A site that mixes helix with loop poses a double chemical problem: a binder must cover exposed nonpolar side chains while finding hydrogen-bond partners for the polar groups it takes out of water. Here the site belongs to UPF0358 protein MW0995 from Staphylococcus aureus, and the binder is an antibody Fv. All structures and binding outcomes below are computed predictions, and none has been measured.

Target sequence: MAKQATMKNAALKQLTKDADEILHLIKVQLDNLTLPSCPLYEEVLDTQMFGLQKEVDFAVKLGLVDREDGKQIMLRLEKELSKLHEAFTLV

Starting design: VH: EVQLVQSGAEVKKPGASVKVSCKASGYTSTKLRIHWVRQAPGQGLEWIGGINTTSGIAVYRRKFQGRVTMTADTSTSTVYMELSSLRSEDTAVYYCARIEKEHTLEVWGQGTLVTVSS VL: DVQVTQSPSSLSASVGDRVTITCRSSQSFPFRNGKNTASWYLHKPGKAPQLLIYETSKLESGVPDRFSGSGSGTDFTLTISSLQPEDFATYYCMQIFGVQWTFGQGTKVEIK

Folding the sequences together gives this model.
Amino acid sequence: MAKQATMKNAALKQLTKDADEILHLIKVQLDNLTLPSCPLYEEVLDTQMFGLQKEVDFAVKLGLVDREDGKQIMLRLEKELSKLHEAFTLV
Amino acid sequence: EVQLVQSGAEVKKPGASVKVSCKASGYTSTKLRIHWVRQAPGQGLEWIGGINTTSGIAVYRRKFQGRVTMTADTSTSTVYMELSSLRSEDTAVYYCARIEKEHTLEVWGQGTLVTVSS
Amino acid sequence: DVQVTQSPSSLSASVGDRVTITCRSSQSFPFRNGKNTASWYLHKPGKAPQLLIYETSKLESGVPDRFSGSGSGTDFTLTISSLQPEDFATYYCMQIFGVQWTFGQGTKVEIK
């Protein structure tokens, strides 16, 4: 009981940390869309999003993270990434 | 024929805000990509930012980040640019312009003179 | 920051002259997009800017064929083969970096 609850808390904390790191990268790109010296962040961001989705899926399958919490983690990032993609429609 | 019609000239004091409108008319879609460009007296053209009316997403030149807000009212096919904390350097003619072909501003509004003076 | 510089900043010319204006950016942006292009605009006082050339070399509808554009990478050129009275104006190139639309400082073409 306490040992599994500790593992659930650790899993959610780690996923949230990983998600926040990706969110930071997305927000940096949104703030720096005009800087041609930025790295190839679109390809990197897509890879990071895929990796995070796999982490979430794994944690949900093991019962460490609720399906709804996993969905909300990804949705928050997907909303911000959509803003990035929409910004490039302005050219 | 597609046209962009802008609101009339404005006179403002330093520290105030101004909101300029840009209405699309003709047989255009309500899905617009509108950019704002200004020209201060004796200066060249300066891009301010742009908005996609479908998504509501706007991108601003870093120089204007924090002072400019672009919004759209899709029901009236109108885009707005609001510039706050006005300074005398903001005195300029403000143009809206529309992308039709990628990487080009093909259709321009008539311009709006904004004068900032004490 | 990326800068776009036109040369010359101004010139005096007579009707019939050949005019050449250059447009150079401080950086290329070849990554991801593959190609950089320029567009060219004519601007007269009291009037809205007018598109002349898009995608480096393509003439906008209704623009006379005395206007032509060329270039690649960081360097682009607008040429007016035989200057006409209505061509005395300020000309701007524009290049895009990321999502930023960057105009050159302008070239004023005046009657001699």

Numbering is sequential along each chain and follows no antibody scheme. Binder residues are marked VH or VL, and unmarked residues are the target's. Each step modifies the incumbent, the best design so far.

The starting design has no reliable pose from which to read contacts. Do VL F31->M and VL Q100->N disrupt its association with the target?

No, predicted association is promoted, and both are kept. VL N100, in CDR-L3, lies against T34 and hydrogen-bonds to its backbone, while VL M31 makes no lasting contact. The shorter amide may suit this target loop, but the two effects cannot be separated.

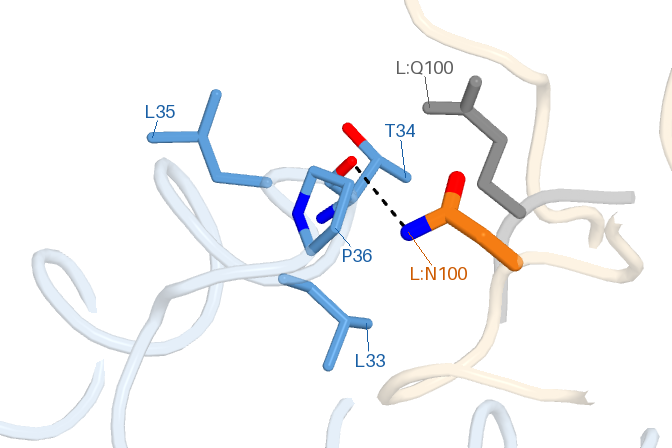
VL Q100->N is shown beside L33, T34, L35 and P36, with the old side chain gray, the new one orange and target residues blue. These views use one predicted model apiece and draw its polar contacts as dashes; a bond that most other predictions lack is treated as absent in the text.

VL G98, in CDR-L3, only grazes F88 and V91. Would VL G98->Q make binding any different?

No, predicted binding is essentially the same, and the incumbent stays. Glutamine reaches P39 and L40 and bonds to the L40 backbone, but VH R33 loses its contacts with T89 and L90, perhaps cancelling the gain.

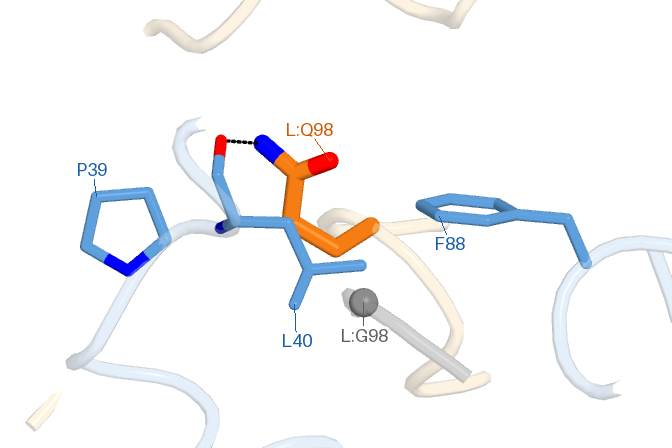
VL G98->Q is shown with P39, L40 and F88.

VL M31 has no regular partner, VL G98 skims F88 and V91, and VL N100 holds T34. How would VL M31->F, VL G98->Q and VL N100->Q change engagement?

They leave modelled engagement about unchanged and are dropped. VL Q98 hydrogen-bonds to Q29 and the backbones of N32, L33 and L35. The lost bond to T34 and reduced packing around L90 may offset this.

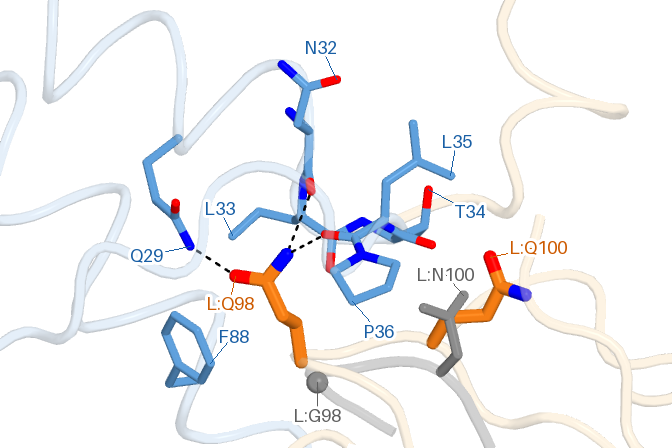
VL G98->Q and VL N100->Q appear with Q29, N32 through P36, and F88.

VL W101, in CDR-L3, bonds to the L90 backbone and rests on V91. Does VL W101->Y hurt or help?

It hurts predicted binding slightly, so tryptophan stays. The variant has no dependable pose, so contacts cannot explain the result.

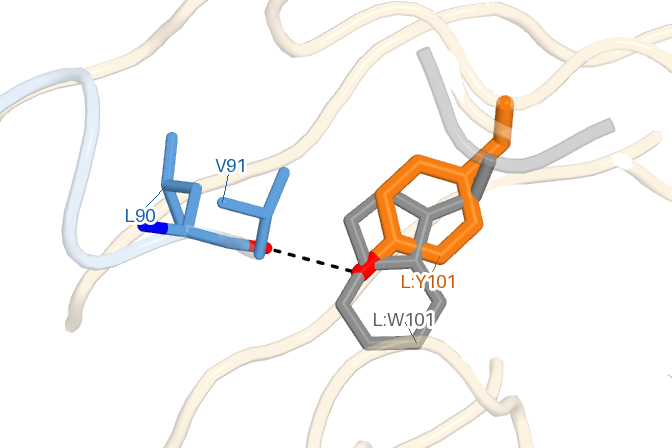
VL W101->Y is shown with L90 and V91.

VH I99, in CDR-H3, sits against L90. Does VH I99->K disrupt association?

No, computed association improves, and lysine is carried forward. It still meets L90, adds V91 and hydrogen-bonds to the T89 backbone. Its methylenes probably preserve nonpolar packing while its amine reaches a carbonyl left exposed at the helix end.

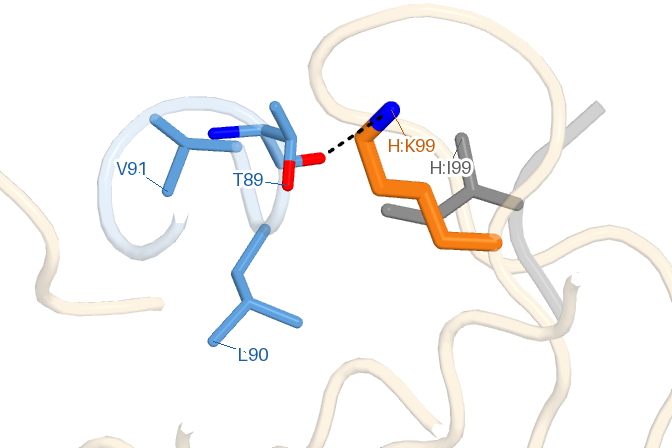
VH I99->K is shown with T89, L90 and V91.

VL F29, in CDR-L1, touches S37, VL N100 holds T34, and VL W101 meets L90 and V91. Would VL F29->P, VL N100->Q and VL W101->F alter binding?

Yes, binding is predicted to be weaker, and none is kept. VL P29 loses steady contact, while VL Q100 and VL F101 pack without their predecessors' hydrogen bonds. VH K99 also loses its bond to T89. These missing bonds may matter, though no single substitution can be blamed.

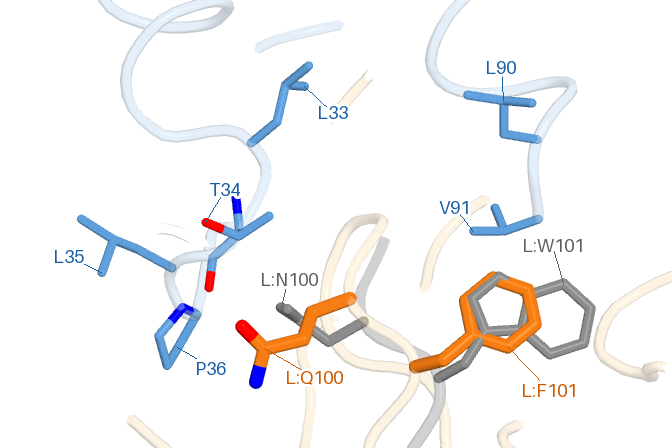
VL N100->Q and VL W101->F appear with L33 through P36, L90 and V91.

With VH K99 in place, VL G98 just brushes V91. How would VL G98->Q change engagement now?

Expected engagement is about the same, so glycine remains. Glutamine bonds to the C38 backbone, but VH K99 and VH H103 lose their bonds to T89 and V91, suggesting a trade between the target's loop and its terminus.

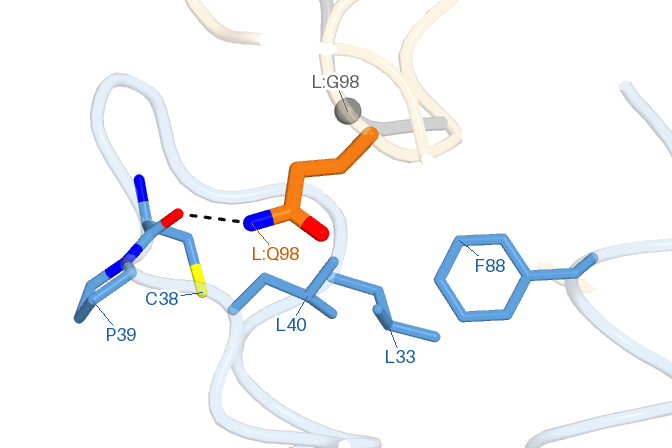
VL G98->Q is shown with L33, C38, P39, L40 and F88.

VH K101, in CDR-H3, has no stable target contact, while VL N100 bonds to T34. Do VH K101->R and VL N100->Q hurt or help?

They hurt modelled binding slightly and are discarded. Arginine scarcely reaches V91, glutamine retains the T34 bond, and VH I57 leaves A87. The contacts offer no clear cause.

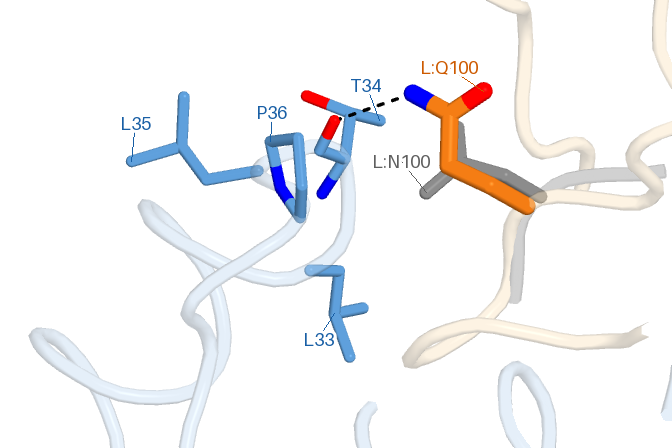
VL N100->Q is shown with L33, T34, L35 and P36.

VH I57, in CDR-H2, covers helical K83, E86 and A87, and VL N100 holds T34. Do VH I57->V and VL N100->Q disrupt association?

Yes, predicted association is disrupted, and the incumbent stands. Valine misses K83, glutamine bonds to the L33 backbone instead, and CDR-H3 loses bonds to T89 and V91. A looser hold on the terminal helix is a plausible cause.

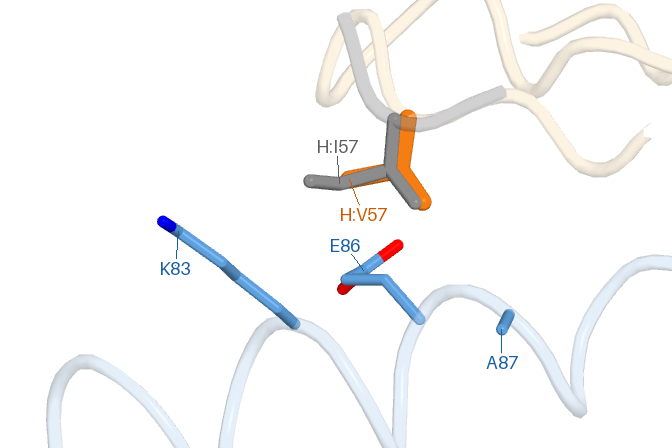
VH I57->V is shown with K83, E86 and A87.

VH N52, in CDR-H2, hydrogen-bonds to E86 and T89, VH I57 covers K83, E86 and A87, and VL G98 grazes V91. Would VH N52->V, VH I57->V and VL G98->Q make binding any different?

Yes, computed binding is stronger, and all three join the incumbent. VH V52 nestles against E86 and L90, VH V57 keeps isoleucine's partners, and VL Q98 meets P36, L40 and the C38 backbone. VH K31 gains a salt bridge to E86 and VH R33 a hydrogen bond to T89. These neighbors may take over asparagine's polar role while valine adds packing, but the credit belongs to the whole set.

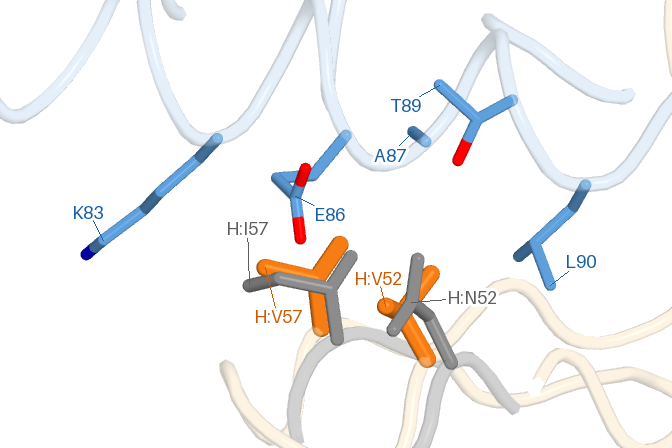
VH N52->V and VH I57->V appear with K83, E86, A87, T89 and L90.

VL W101 still bonds to the L90 backbone and touches V91. How would VL W101->F alone change engagement?

It leaves predicted engagement essentially unchanged and is not adopted. Phenylalanine lies against L90 and V91 without the hydrogen bond, so that bond appears dispensable here.

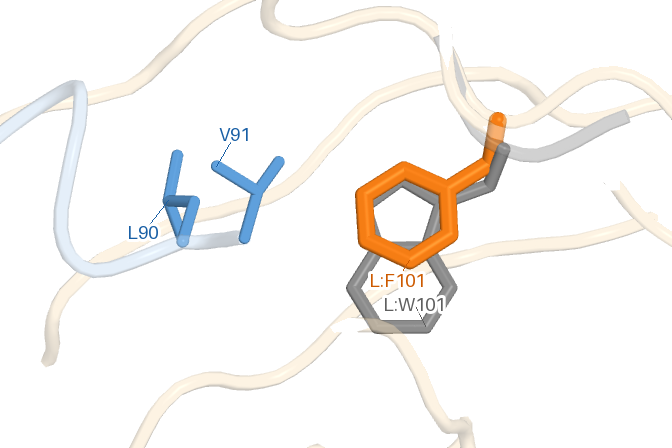
VL W101->F is shown with L90 and V91.

VL Q98 contacts P36 and L40 and bonds to the C38 backbone. Does VL Q98->I hurt or help?

It helps predicted binding and is kept. Isoleucine gives up the bond but packs among L33, P36 and L40. A branched hydrocarbon probably suits this nonpolar cluster better than an amide, which is costly to remove from water.

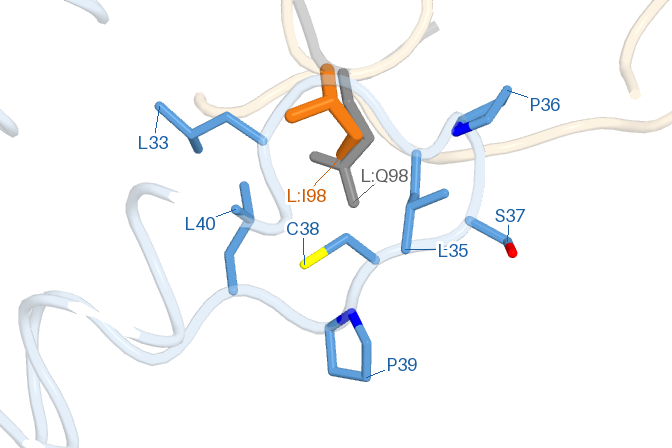
VL Q98->I is shown with L33 and L35 through L40.

VL R32, in CDR-L1, lies along L40 and F88 and forms a salt bridge with E42. Does VL R32->I disrupt association?

No, modelled association is essentially unaffected, and arginine stays. Isoleucine retains L40 and F88, suggesting that the salt bridge adds little.

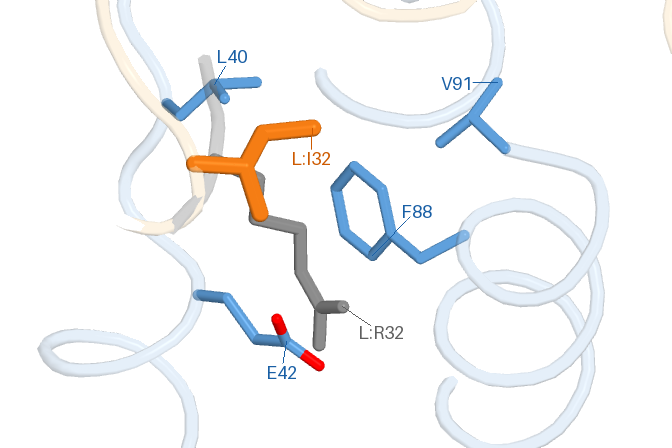
VL R32->I is shown with L40, E42, F88 and V91.

VH R33, in CDR-H1, bonds to T89 and touches L90, VL I98 covers L33, P36 and L40, and VL N100 holds T34. Would VH R33->H, VL I98->Q and VL N100->Q alter binding?

No, expected binding is much the same, and the incumbent remains. Histidine reproduces arginine's contacts, VL Q98 bonds to the L35 and C38 backbones, and VL Q100 shifts to P36. New VH contacts with L33 and T34 may compensate for the lost isoleucine.

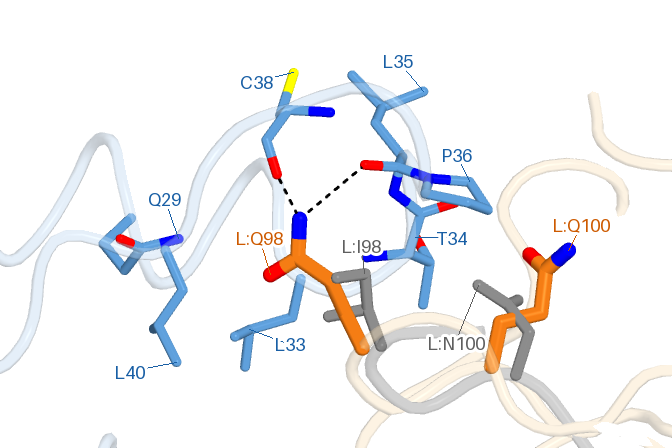
VL I98->Q and VL N100->Q appear with Q29, L33 through P36, C38 and L40.

VH R33 rests on T89 and L90, hydrogen-bonding to the former. How would VH R33->K change engagement?

Computed engagement stays about level, so arginine is retained. Lysine touches both residues without the bond, hinting that packing is this position's main job.

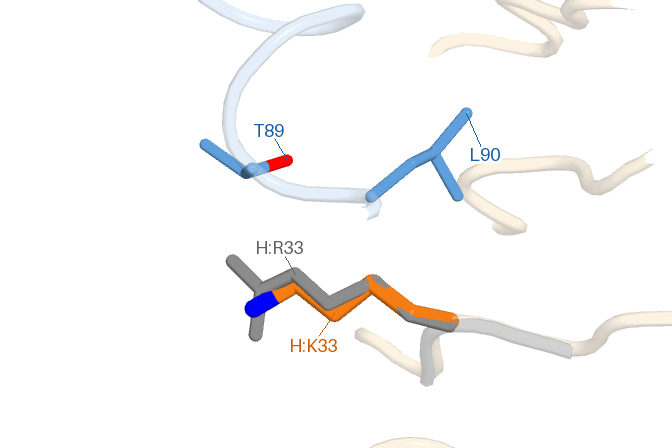
VH R33->K is shown with T89 and L90.

VL V99, in CDR-L3, contacts L33, T34 and F88. Does VL V99->T hurt or help?

Neither, by prediction, and valine stays. The similarly shaped threonine touches only L33 but bonds to its backbone, possibly an even exchange.

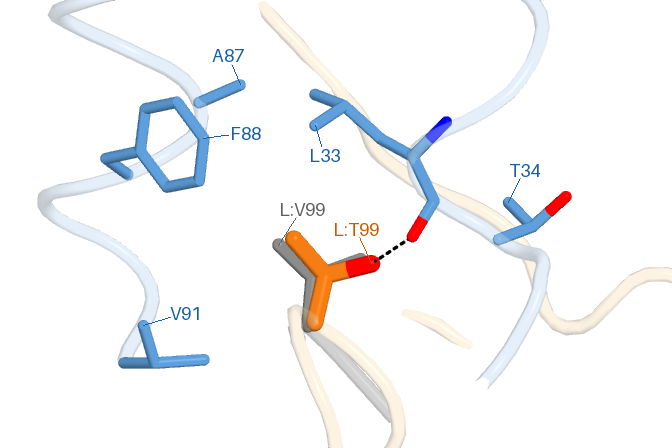
VL V99->T is shown with L33, T34, A87, F88 and V91.

VL R32 still spans L40, E42 and F88. Does VL R32->P disrupt association?

No, predicted association hardly changes, and the incumbent holds. Proline touches only F88, again suggesting that the charge is unnecessary.

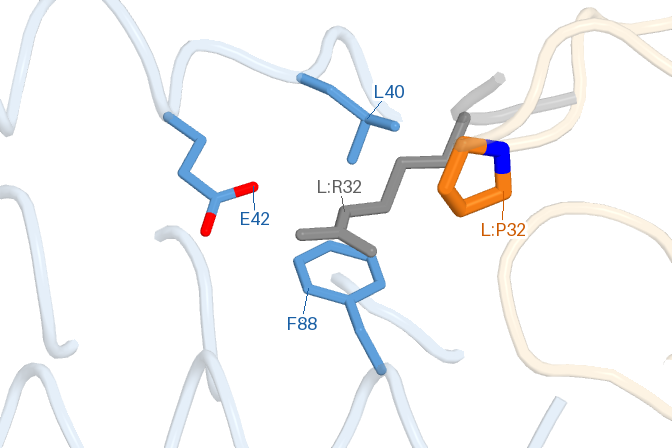
VL R32->P is shown with L40, E42 and F88.

VL F29 leans on P36 and S37. Would VL F29->I make binding any different?

Yes, modelled binding is slightly stronger, and isoleucine is kept. It has no persistent target contact, so the contacts leave the gain unexplained.

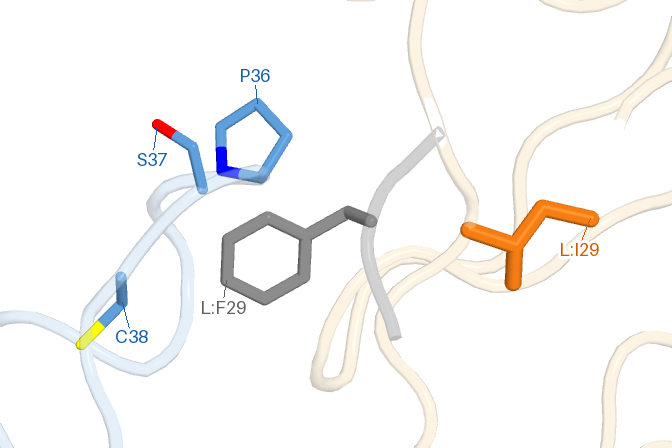
VL F29->I is shown with P36, S37 and C38.

The best design overall carries VH N52->V, VH I57->V, VH I99->K, VL F29->I, VL F31->M, VL G98->I and VL Q100->N. Its interface is confidently modelled, and its predicted binding is far better than the starting design's.

Final design: VH: EVQLVQSGAEVKKPGASVKVSCKASGYTSTKLRIHWVRQAPGQGLEWIGGIVTTSGVAVYRRKFQGRVTMTADTSTSTVYMELSSLRSEDTAVYYCARKEKEHTLEVWGQGTLVTVSS VL: DVQVTQSPSSLSASVGDRVTITCRSSQSIPMRNGKNTASWYLHKPGKAPQLLIYETSKLESGVPDRFSGSGSGTDFTLTISSLQPEDFATYYCMQIFIVNWTFGQGTKVEIK

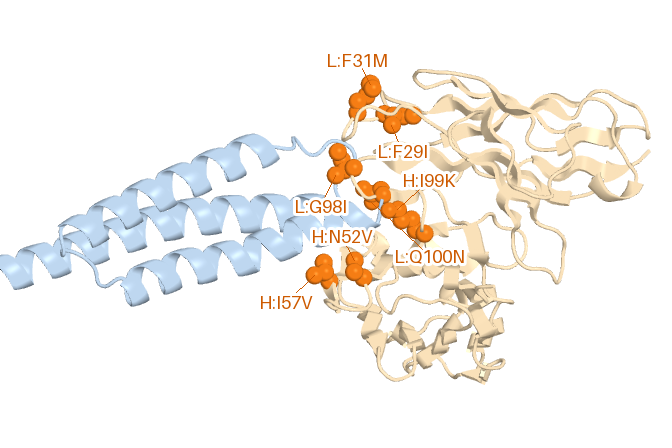
The whole final complex is shown with the target pale blue, the binder pale orange and side chains that differ from the start as orange spheres.

The predictions favor a binder that holds both the target's terminal helix and its loop from T34 to L40. At the helix end, they favor lysine over isoleucine at VH 99, where it covers L90 and V91 and bonds to the backbone. Valines at VH 52 and VH 57 line the helix, with VH K31 pairing with E86, although those valines are supported only in combination. VH 33 accepts arginine, lysine or, within a set, histidine against T89 and L90. VL 101 accepts tryptophan or phenylalanine, while tyrosine is mildly disfavored.

At the loop, the predictions favor nonpolar isoleucine at VL 98, valine or threonine at VL 99, and asparagine at VL 100 against the T34 backbone. Glutamine at VL 100 is tentatively one to avoid, since no set restoring it improves predicted binding, though it is never tested alone. VL 32 needs no charge, and every residue tried there touches F88. Adding hydrogen bonds at the loop brings no predicted benefit when the hold on the terminus slips in exchange.